Swapping side chains in a minibinder against a PepSY-like protein

The target is a putative beta-lactamase-inhibitor-like PepSY-like domain-containing protein from Bacteroidaceae.

Target sequence: MIKLKLGVLLAMLIASTTAFAGYAPAQVQAALKKMYPTAKDIAWSQDDGYYCADFMMNGLEKNVWFNAQAQWAMTQTELVSVDRLSPAVYNAFAASDYADGIVEDVTYVEFPKWEPIIVIKVGKANIDMKYQLFYTPNGQLLRTRNVSNMYDILGPGTFL

Starting binder: SIEDLPMTPSDRRELDLIEDYAENSGNPSFAAHLLRKFVRRLRRKKNGPSGLTLPEWKAAREARRQ

Here is the predicted structure of the unmutated complex.
Amino acid sequence: MIKLKLGVLLAMLIASTTAFAGYAPAQVQAALKKMYPTAKDIAWSQDDGYYCADFMMNGLEKNVWFNAQAQWAMTQTELVSVDRLSPAVYNAFAASDYADGIVEDVTYVEFPKWEPIIVIKVGKANIDMKYQLFYTPNGQLLRTRNVSNMYDILGPGTFL
Amino acid sequence: SIEDLPMTPSDRRELDLIEDYAENSGNPSFAAHLLRKFVRRLRRKKNGPSGLTLPEWKAAREARRQ
């Protein structure tokens, strides 16, 4: 039943923000602490050989990813809306075929050796389709991804 | 409650996929990760069925600069 499914998922959320959090090896935990010494209430998870630390910092959600050797792979910061975008990315998005859509999320992704990527998740409500738009900091659109039937996840497979 | 949060048909499909992952993956920490991010995104959709359009956030940005 739809009500039962929603009730179960709501109960999981109410139980704890760190409910069912996993572990990370001590070397990975130390690497996170070195990068983000004030991070607290960290929810660890793992996927396909990577470890992810999920926590709030300065009111923004961060997902910090490490490989199995405890090397930093990327940091994702949820900016919530487009109002934190540089003019270059803002103008590129405003000129796109998606500008009249509903912006659901904006994610800033940092890497050790690559320039950052900005990901805008936008919905076209009239056709119930959702897309991720991948921009460079200077406003170049690198990729458009149809995510209408997917988890909203920017995991290692997306970038690494 | 989650029943009060705005959910499009695509949001409901995403939730169904998260439940399938939780039941079938054997990876409860990542299932919880997916669910946390899903719920956080729904909560960010304040008083509408989804987030802001470009004109709406432009207006909010302009008001914020005042």

All structures and binding effects here are model predictions, and experiments might show something different.

What does p.Leu17Met do in the binder's first helix? It is computed to be neutral against the parent, the best design so far, which only a favorable candidate replaces. Leucine rests on target Met150, and methionine also reaches Asn149 and Tyr151, so a wider reach need not bring a gain.

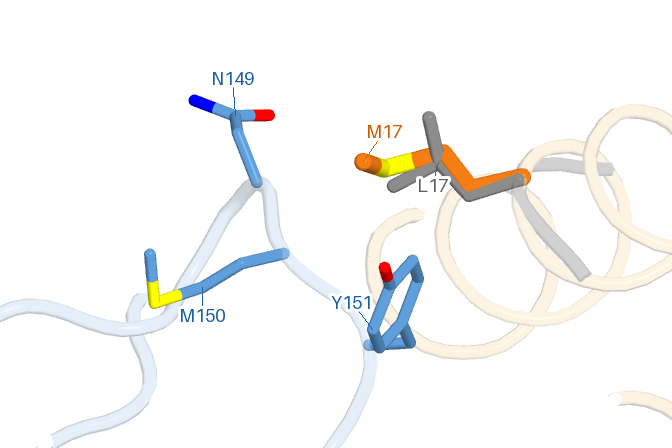
The swap p.Leu17Met, old side chain gray and new orange, beside target Asn149, Met150 and Tyr151 in blue. These views use one predicted model apiece and draw its polar contacts as dashes; the text counts only contacts that most of the models share.

How about p.Ser29Thr in the second helix with p.Arg61Glu in the third? Predicted stability hardly moves. Threonine meets target Ser45 just as serine does, while the reversed charge at binder position 61 trades contact with target Asp83 for Ser81.

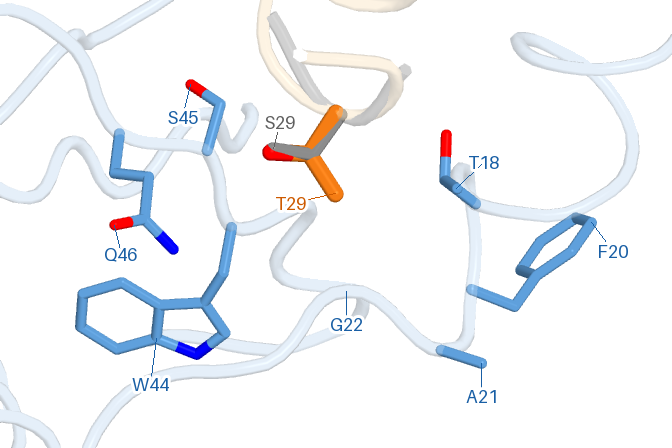
The swap p.Ser29Thr near target Trp44, Ser45 and Gln46.

Do p.Phe30His and p.Leu54Tyr, in those same helices, make a difference? This candidate is also computed to be neutral. Histidine keeps target Asp47 but gives up Trp65 and Ile153. Tyrosine leaves target Phe93, stays against Ala94 and Ala99, and makes backbone hydrogen bonds to Ala99 and Gly101, so gains may offset losses.

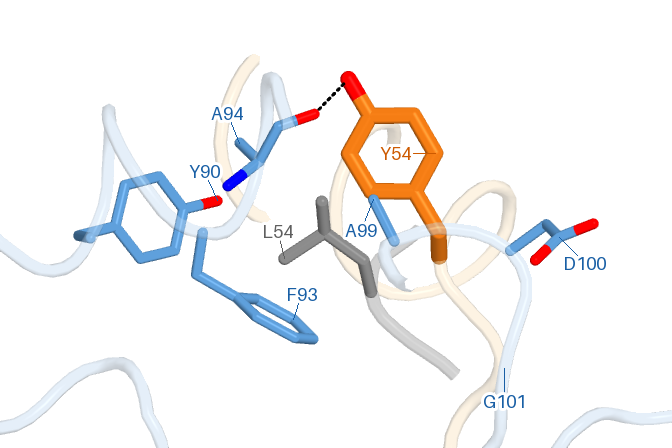
The swap p.Leu54Tyr among target Tyr90, Phe93, Ala94, Ala99 and Gly101.

What follows from p.His33Phe in the second helix and p.Trp57Tyr in the third? The pair is predicted to stabilize the complex, and this candidate becomes the parent. Histidine only grazes target Cys52, Asp54, Asn63, Trp65 and Ile153, whereas the greasier phenylalanine settles against them all. Tyrosine loses tryptophan's contact with target Tyr90, keeps Val82 and hydrogen-bonds to Asp83. Either the closer fit or the new bond could be responsible.

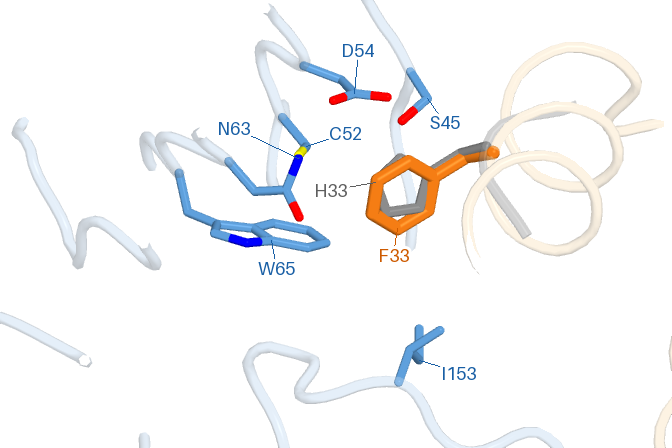
The swap p.His33Phe by target Cys52, Asp54, Asn63, Trp65 and Ile153.

Does p.Asn24Arg, in the first helix, matter? The computed effect is negligible. Asparagine has no lasting target partner, and the longer arginine merely brushes target Met1.

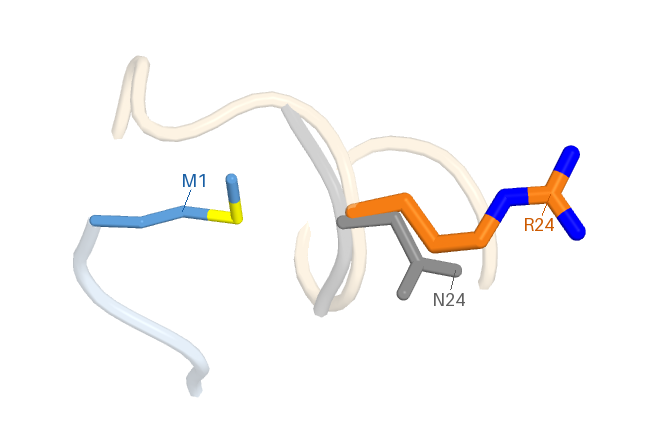
The swap p.Asn24Arg near target Met1.

And p.Glu3Arg, in the binder's opening loop? No real change in stability is predicted. Neither side chain holds on to the target, which probably explains why either charge serves.

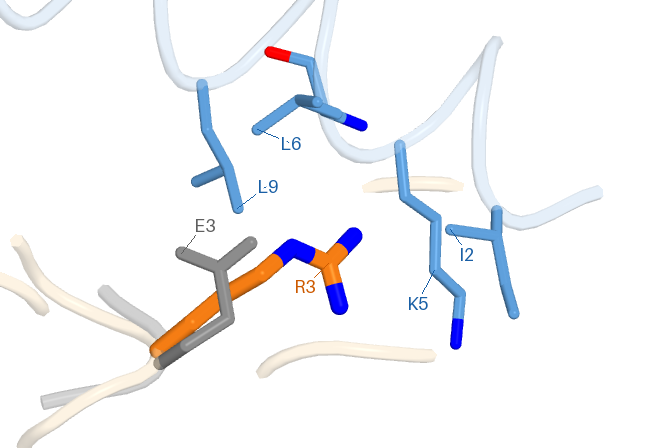
The swap p.Glu3Arg with target Ile2, Lys5, Leu6 and Leu9.

What happens with p.Pro49Gln, in the loop before the third helix? The swap is computed to be favorable and joins the parent. Proline lies against target Val80 and Ser81, which glutamine scarcely reaches, so local contact does not explain the gain. Binder Tyr57, however, now meets target Ser81 and hydrogen-bonds to the backbone of Val103, though binder Arg44 and Ser50 lose contacts. Removing proline's rigid ring may let the loop and helix settle differently.

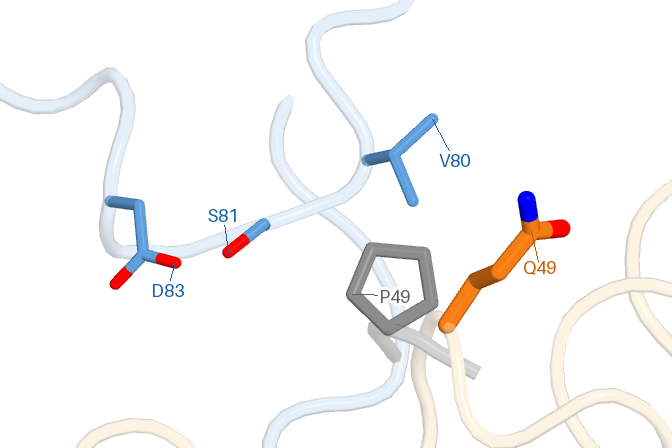
The swap p.Pro49Gln beside target Val80, Ser81 and Asp83.

Where do p.Tyr21Phe, in the first helix, and the reversal p.Phe33His lead? Together they are computed to be neutral. Without its hydroxyl, binder residue 21 loses a hydrogen bond to target Asp47 and loosens from Tyr151. Histidine exchanges phenylalanine's broad contact for a hydrogen bond to target Asp54. The parent keeps Phe33, but that residue seems dispensable here.

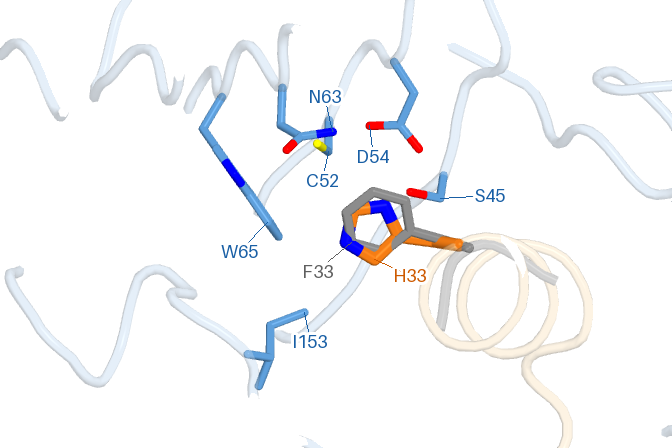
The swap p.Phe33His among target Cys52, Asp54, Asn63 and Trp65.

What of p.Glu23Lys in the first helix with p.Thr53His just before the third? This candidate is predicted to destabilize the complex and is dropped. Binder position 23 has no stable partner either way. Threonine skims target Asp100, Gly101 and Ile102, while histidine leans on Ile102. Farther off, binder Tyr21 loses target Asp47, and binder Arg44 switches from target Glu61 to Asp105. The interface appears to shift, but neither swap can be singled out.

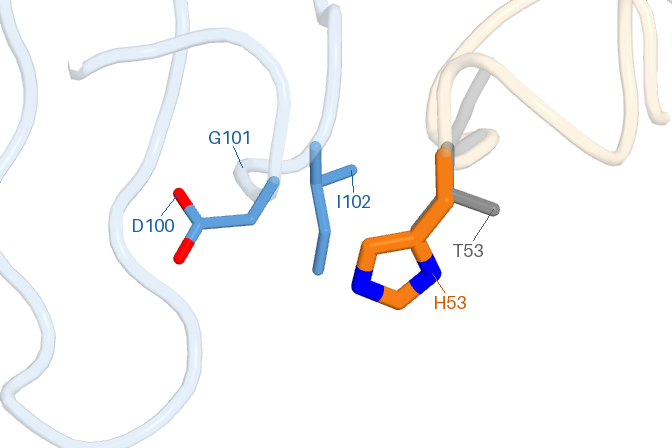
The swap p.Thr53His next to target Asp100, Gly101 and Ile102.

How do p.Leu17Ser and p.Leu54Glu fare together? They are computed to be strongly unfavorable. Serine still touches target Met150 and adds a hydrogen bond to the backbone of Tyr151. Glutamate abandons the patch that Leu54 covers, formed by target Val82, Tyr90, Phe93 and Ala94. A charge is costly to bury on such a greasy surface, making it the likelier cause, though serine may contribute.

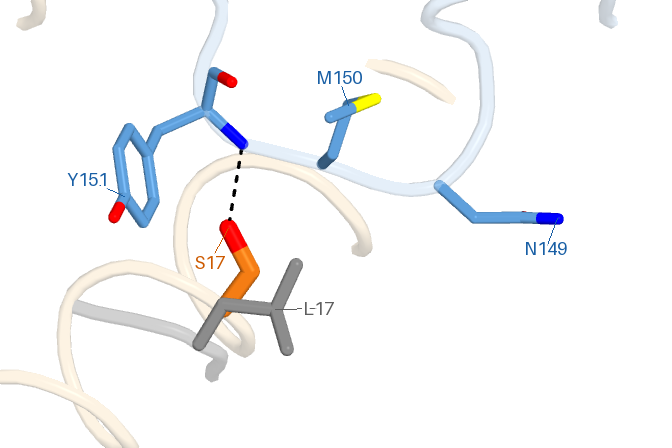
The swap p.Leu17Ser by target Asn149, Met150 and Tyr151.

Does the first helix notice p.Ile18Val? Predicted stability stays about level. The shorter valine nearly loses isoleucine's contact with target Tyr151, perhaps cheaply because binder Leu17 and Tyr21 also cover that ring in the parent.

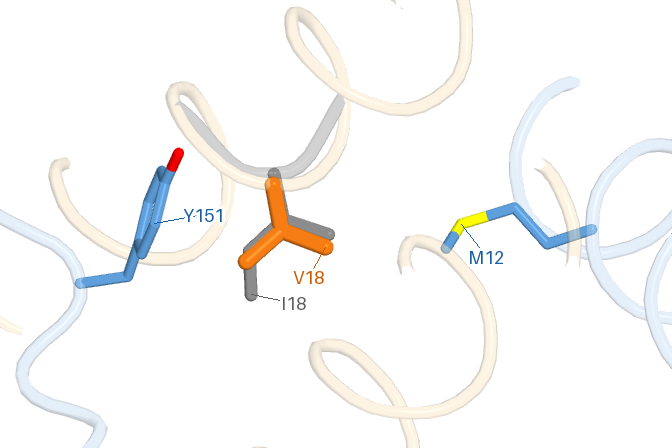
The swap p.Ile18Val with target Met12 and Tyr151.

What comes of p.Asn27Gln, in the loop after the first helix, with p.Arg41Leu in the second? The combination is predicted to destabilize the complex greatly. In the parent, Asn27 hydrogen-bonds to the backbone of target Gln46, and Arg41 forms a salt bridge with target Asp152. The candidate cannot be placed reliably on the target, so its contacts offer no explanation.

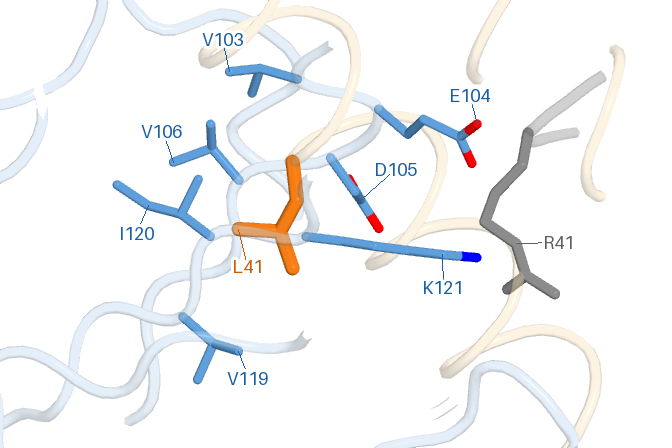
The swap p.Arg41Leu, laid onto the parent's pose, near target Glu104, Asp105 and Lys121.

What does p.Phe30His do by itself? It is computed to be neutral. The smaller, more polar ring again keeps target Asp47 and loses Trp65, while binder Ser29 gains a possibly compensating hydrogen bond to the backbone of target Gln46.

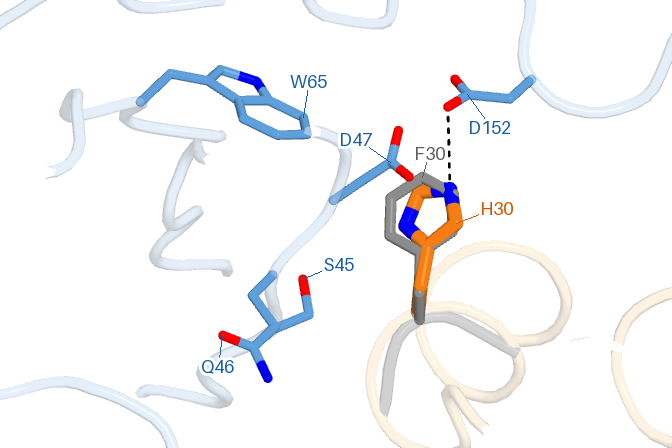
The swap p.Phe30His near target Gln46, Asp47 and Trp65.

And p.Thr53Asp on its own? This swap is computed to be highly unfavorable. Aspartate loses even threonine's light touch on the target, and binder Gly51 and Leu52 lose their backbone hydrogen bonds to target Val103. Threonine may help shape this loop and start the third helix, which would fit the histidine result too. Repulsion from target Asp100 could add to the cost of aspartate.

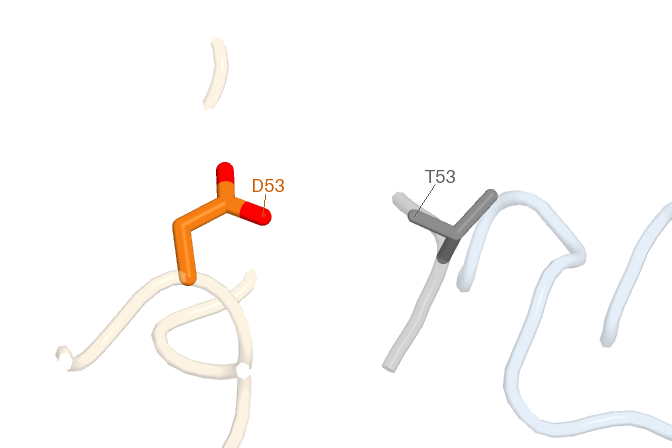
The swap p.Thr53Asp, with the old binder laid onto the new pose and no target residue close enough to draw.

What if p.Glu23Lys is paired with p.Ala31Phe in the second helix? The complex is predicted to be about as stable as before. Alanine hardly reaches target Leu9, while phenylalanine spreads over Leu9, Met12 and Leu13, without evident benefit. Lysine again finds no partner, and its tolerance here points toward His53 as the earlier problem.

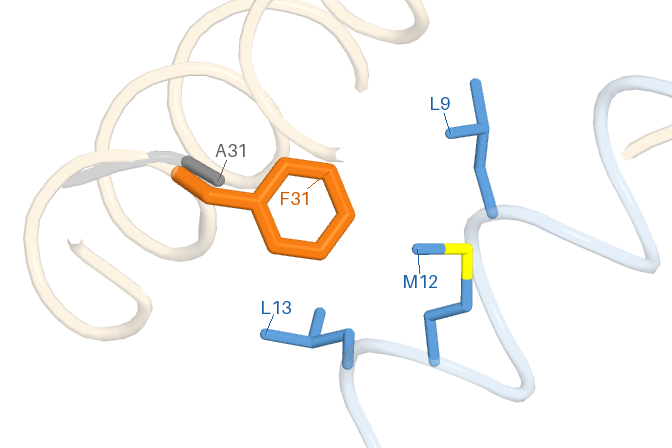
The swap p.Ala31Phe against target Leu9, Met12 and Leu13.

How does p.Tyr21Phe combine with p.Phe30Met? The computed result is essentially a tie. Phenylalanine at binder position 21 keeps target Tyr151 without the hydrogen bond to Asp47. Methionine, like histidine before it, touches target Asp47 but not Trp65, so position 30 does not seem to need a ring.

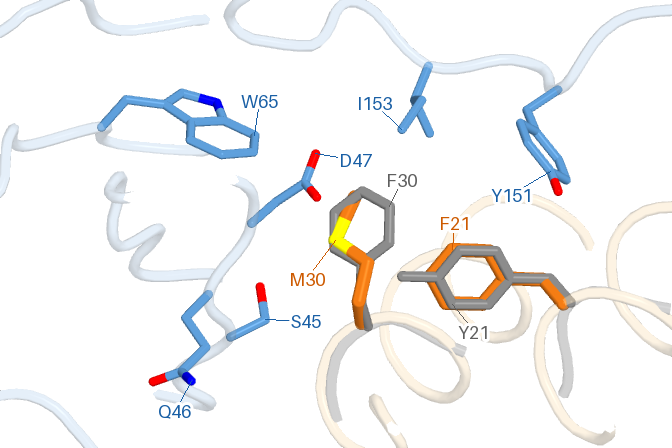
The swaps p.Phe30Met and p.Tyr21Phe with target Asp47, Trp65 and Tyr151.

What does p.Arg41Leu do alone? It is predicted to leave stability much as it is. Leucine gives up the salt bridge to target Asp152 but escapes the like charge of Lys121 and rests against Glu104 and Asp105, plausibly an even trade. The earlier large loss therefore seems to come from p.Asn27Gln, or from the two swaps acting together.

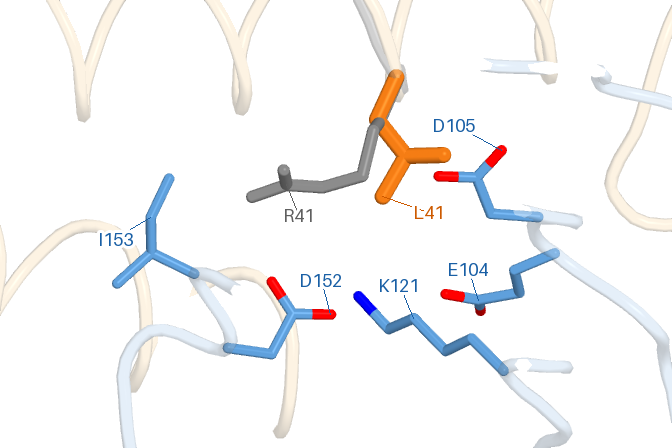
The swap p.Arg41Leu among target Glu104, Asp105, Lys121 and Asp152.

The best design carries p.His33Phe, p.Pro49Gln and p.Trp57Tyr, and is predicted to form a far more stable complex than the starting binder.

Final binder: SIEDLPMTPSDRRELDLIEDYAENSGNPSFAAFLLRKFVRRLRRKKNGQSGLTLPEYKAAREARRQ

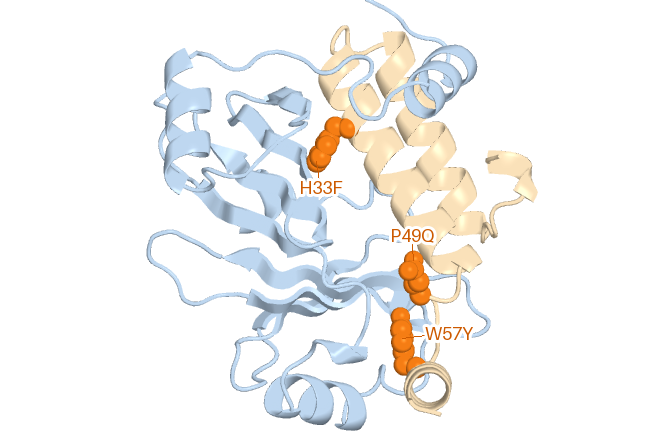
The final complex, with the target pale blue, the binder pale orange and side chains that differ from the start as orange spheres.

So what does this target want? The predictions favor an uncharged, largely hydrophobic residue at binder position 54, leucine or apparently tyrosine, facing the target helix around Phe93 and Ala94. They favor Thr53, beside the backbone pairing of binder Gly51 and Leu52 with target Val103, and glutamine over proline at 49. Binder Phe33, over target Cys52 and Trp65, and binder Tyr57, by target Val82 and Val103, are favored as a pair, although histidine can serve at 33.

In the modelled interface, basic side chains at binder positions 36, 37, 40 and 44 meet target Asp54 and Glu61, though none is tested by a swap. Greasy residues at binder positions 17 and 18 cover target Met150 and Tyr151. Positions 3, 21, 24, 30, 31 and 41 look forgiving. The predictions argue against aspartate at 53 and, less certainly because these come in pairs, against histidine at 53, glutamate at 54, serine at 17 and lengthening Asn27 to glutamine.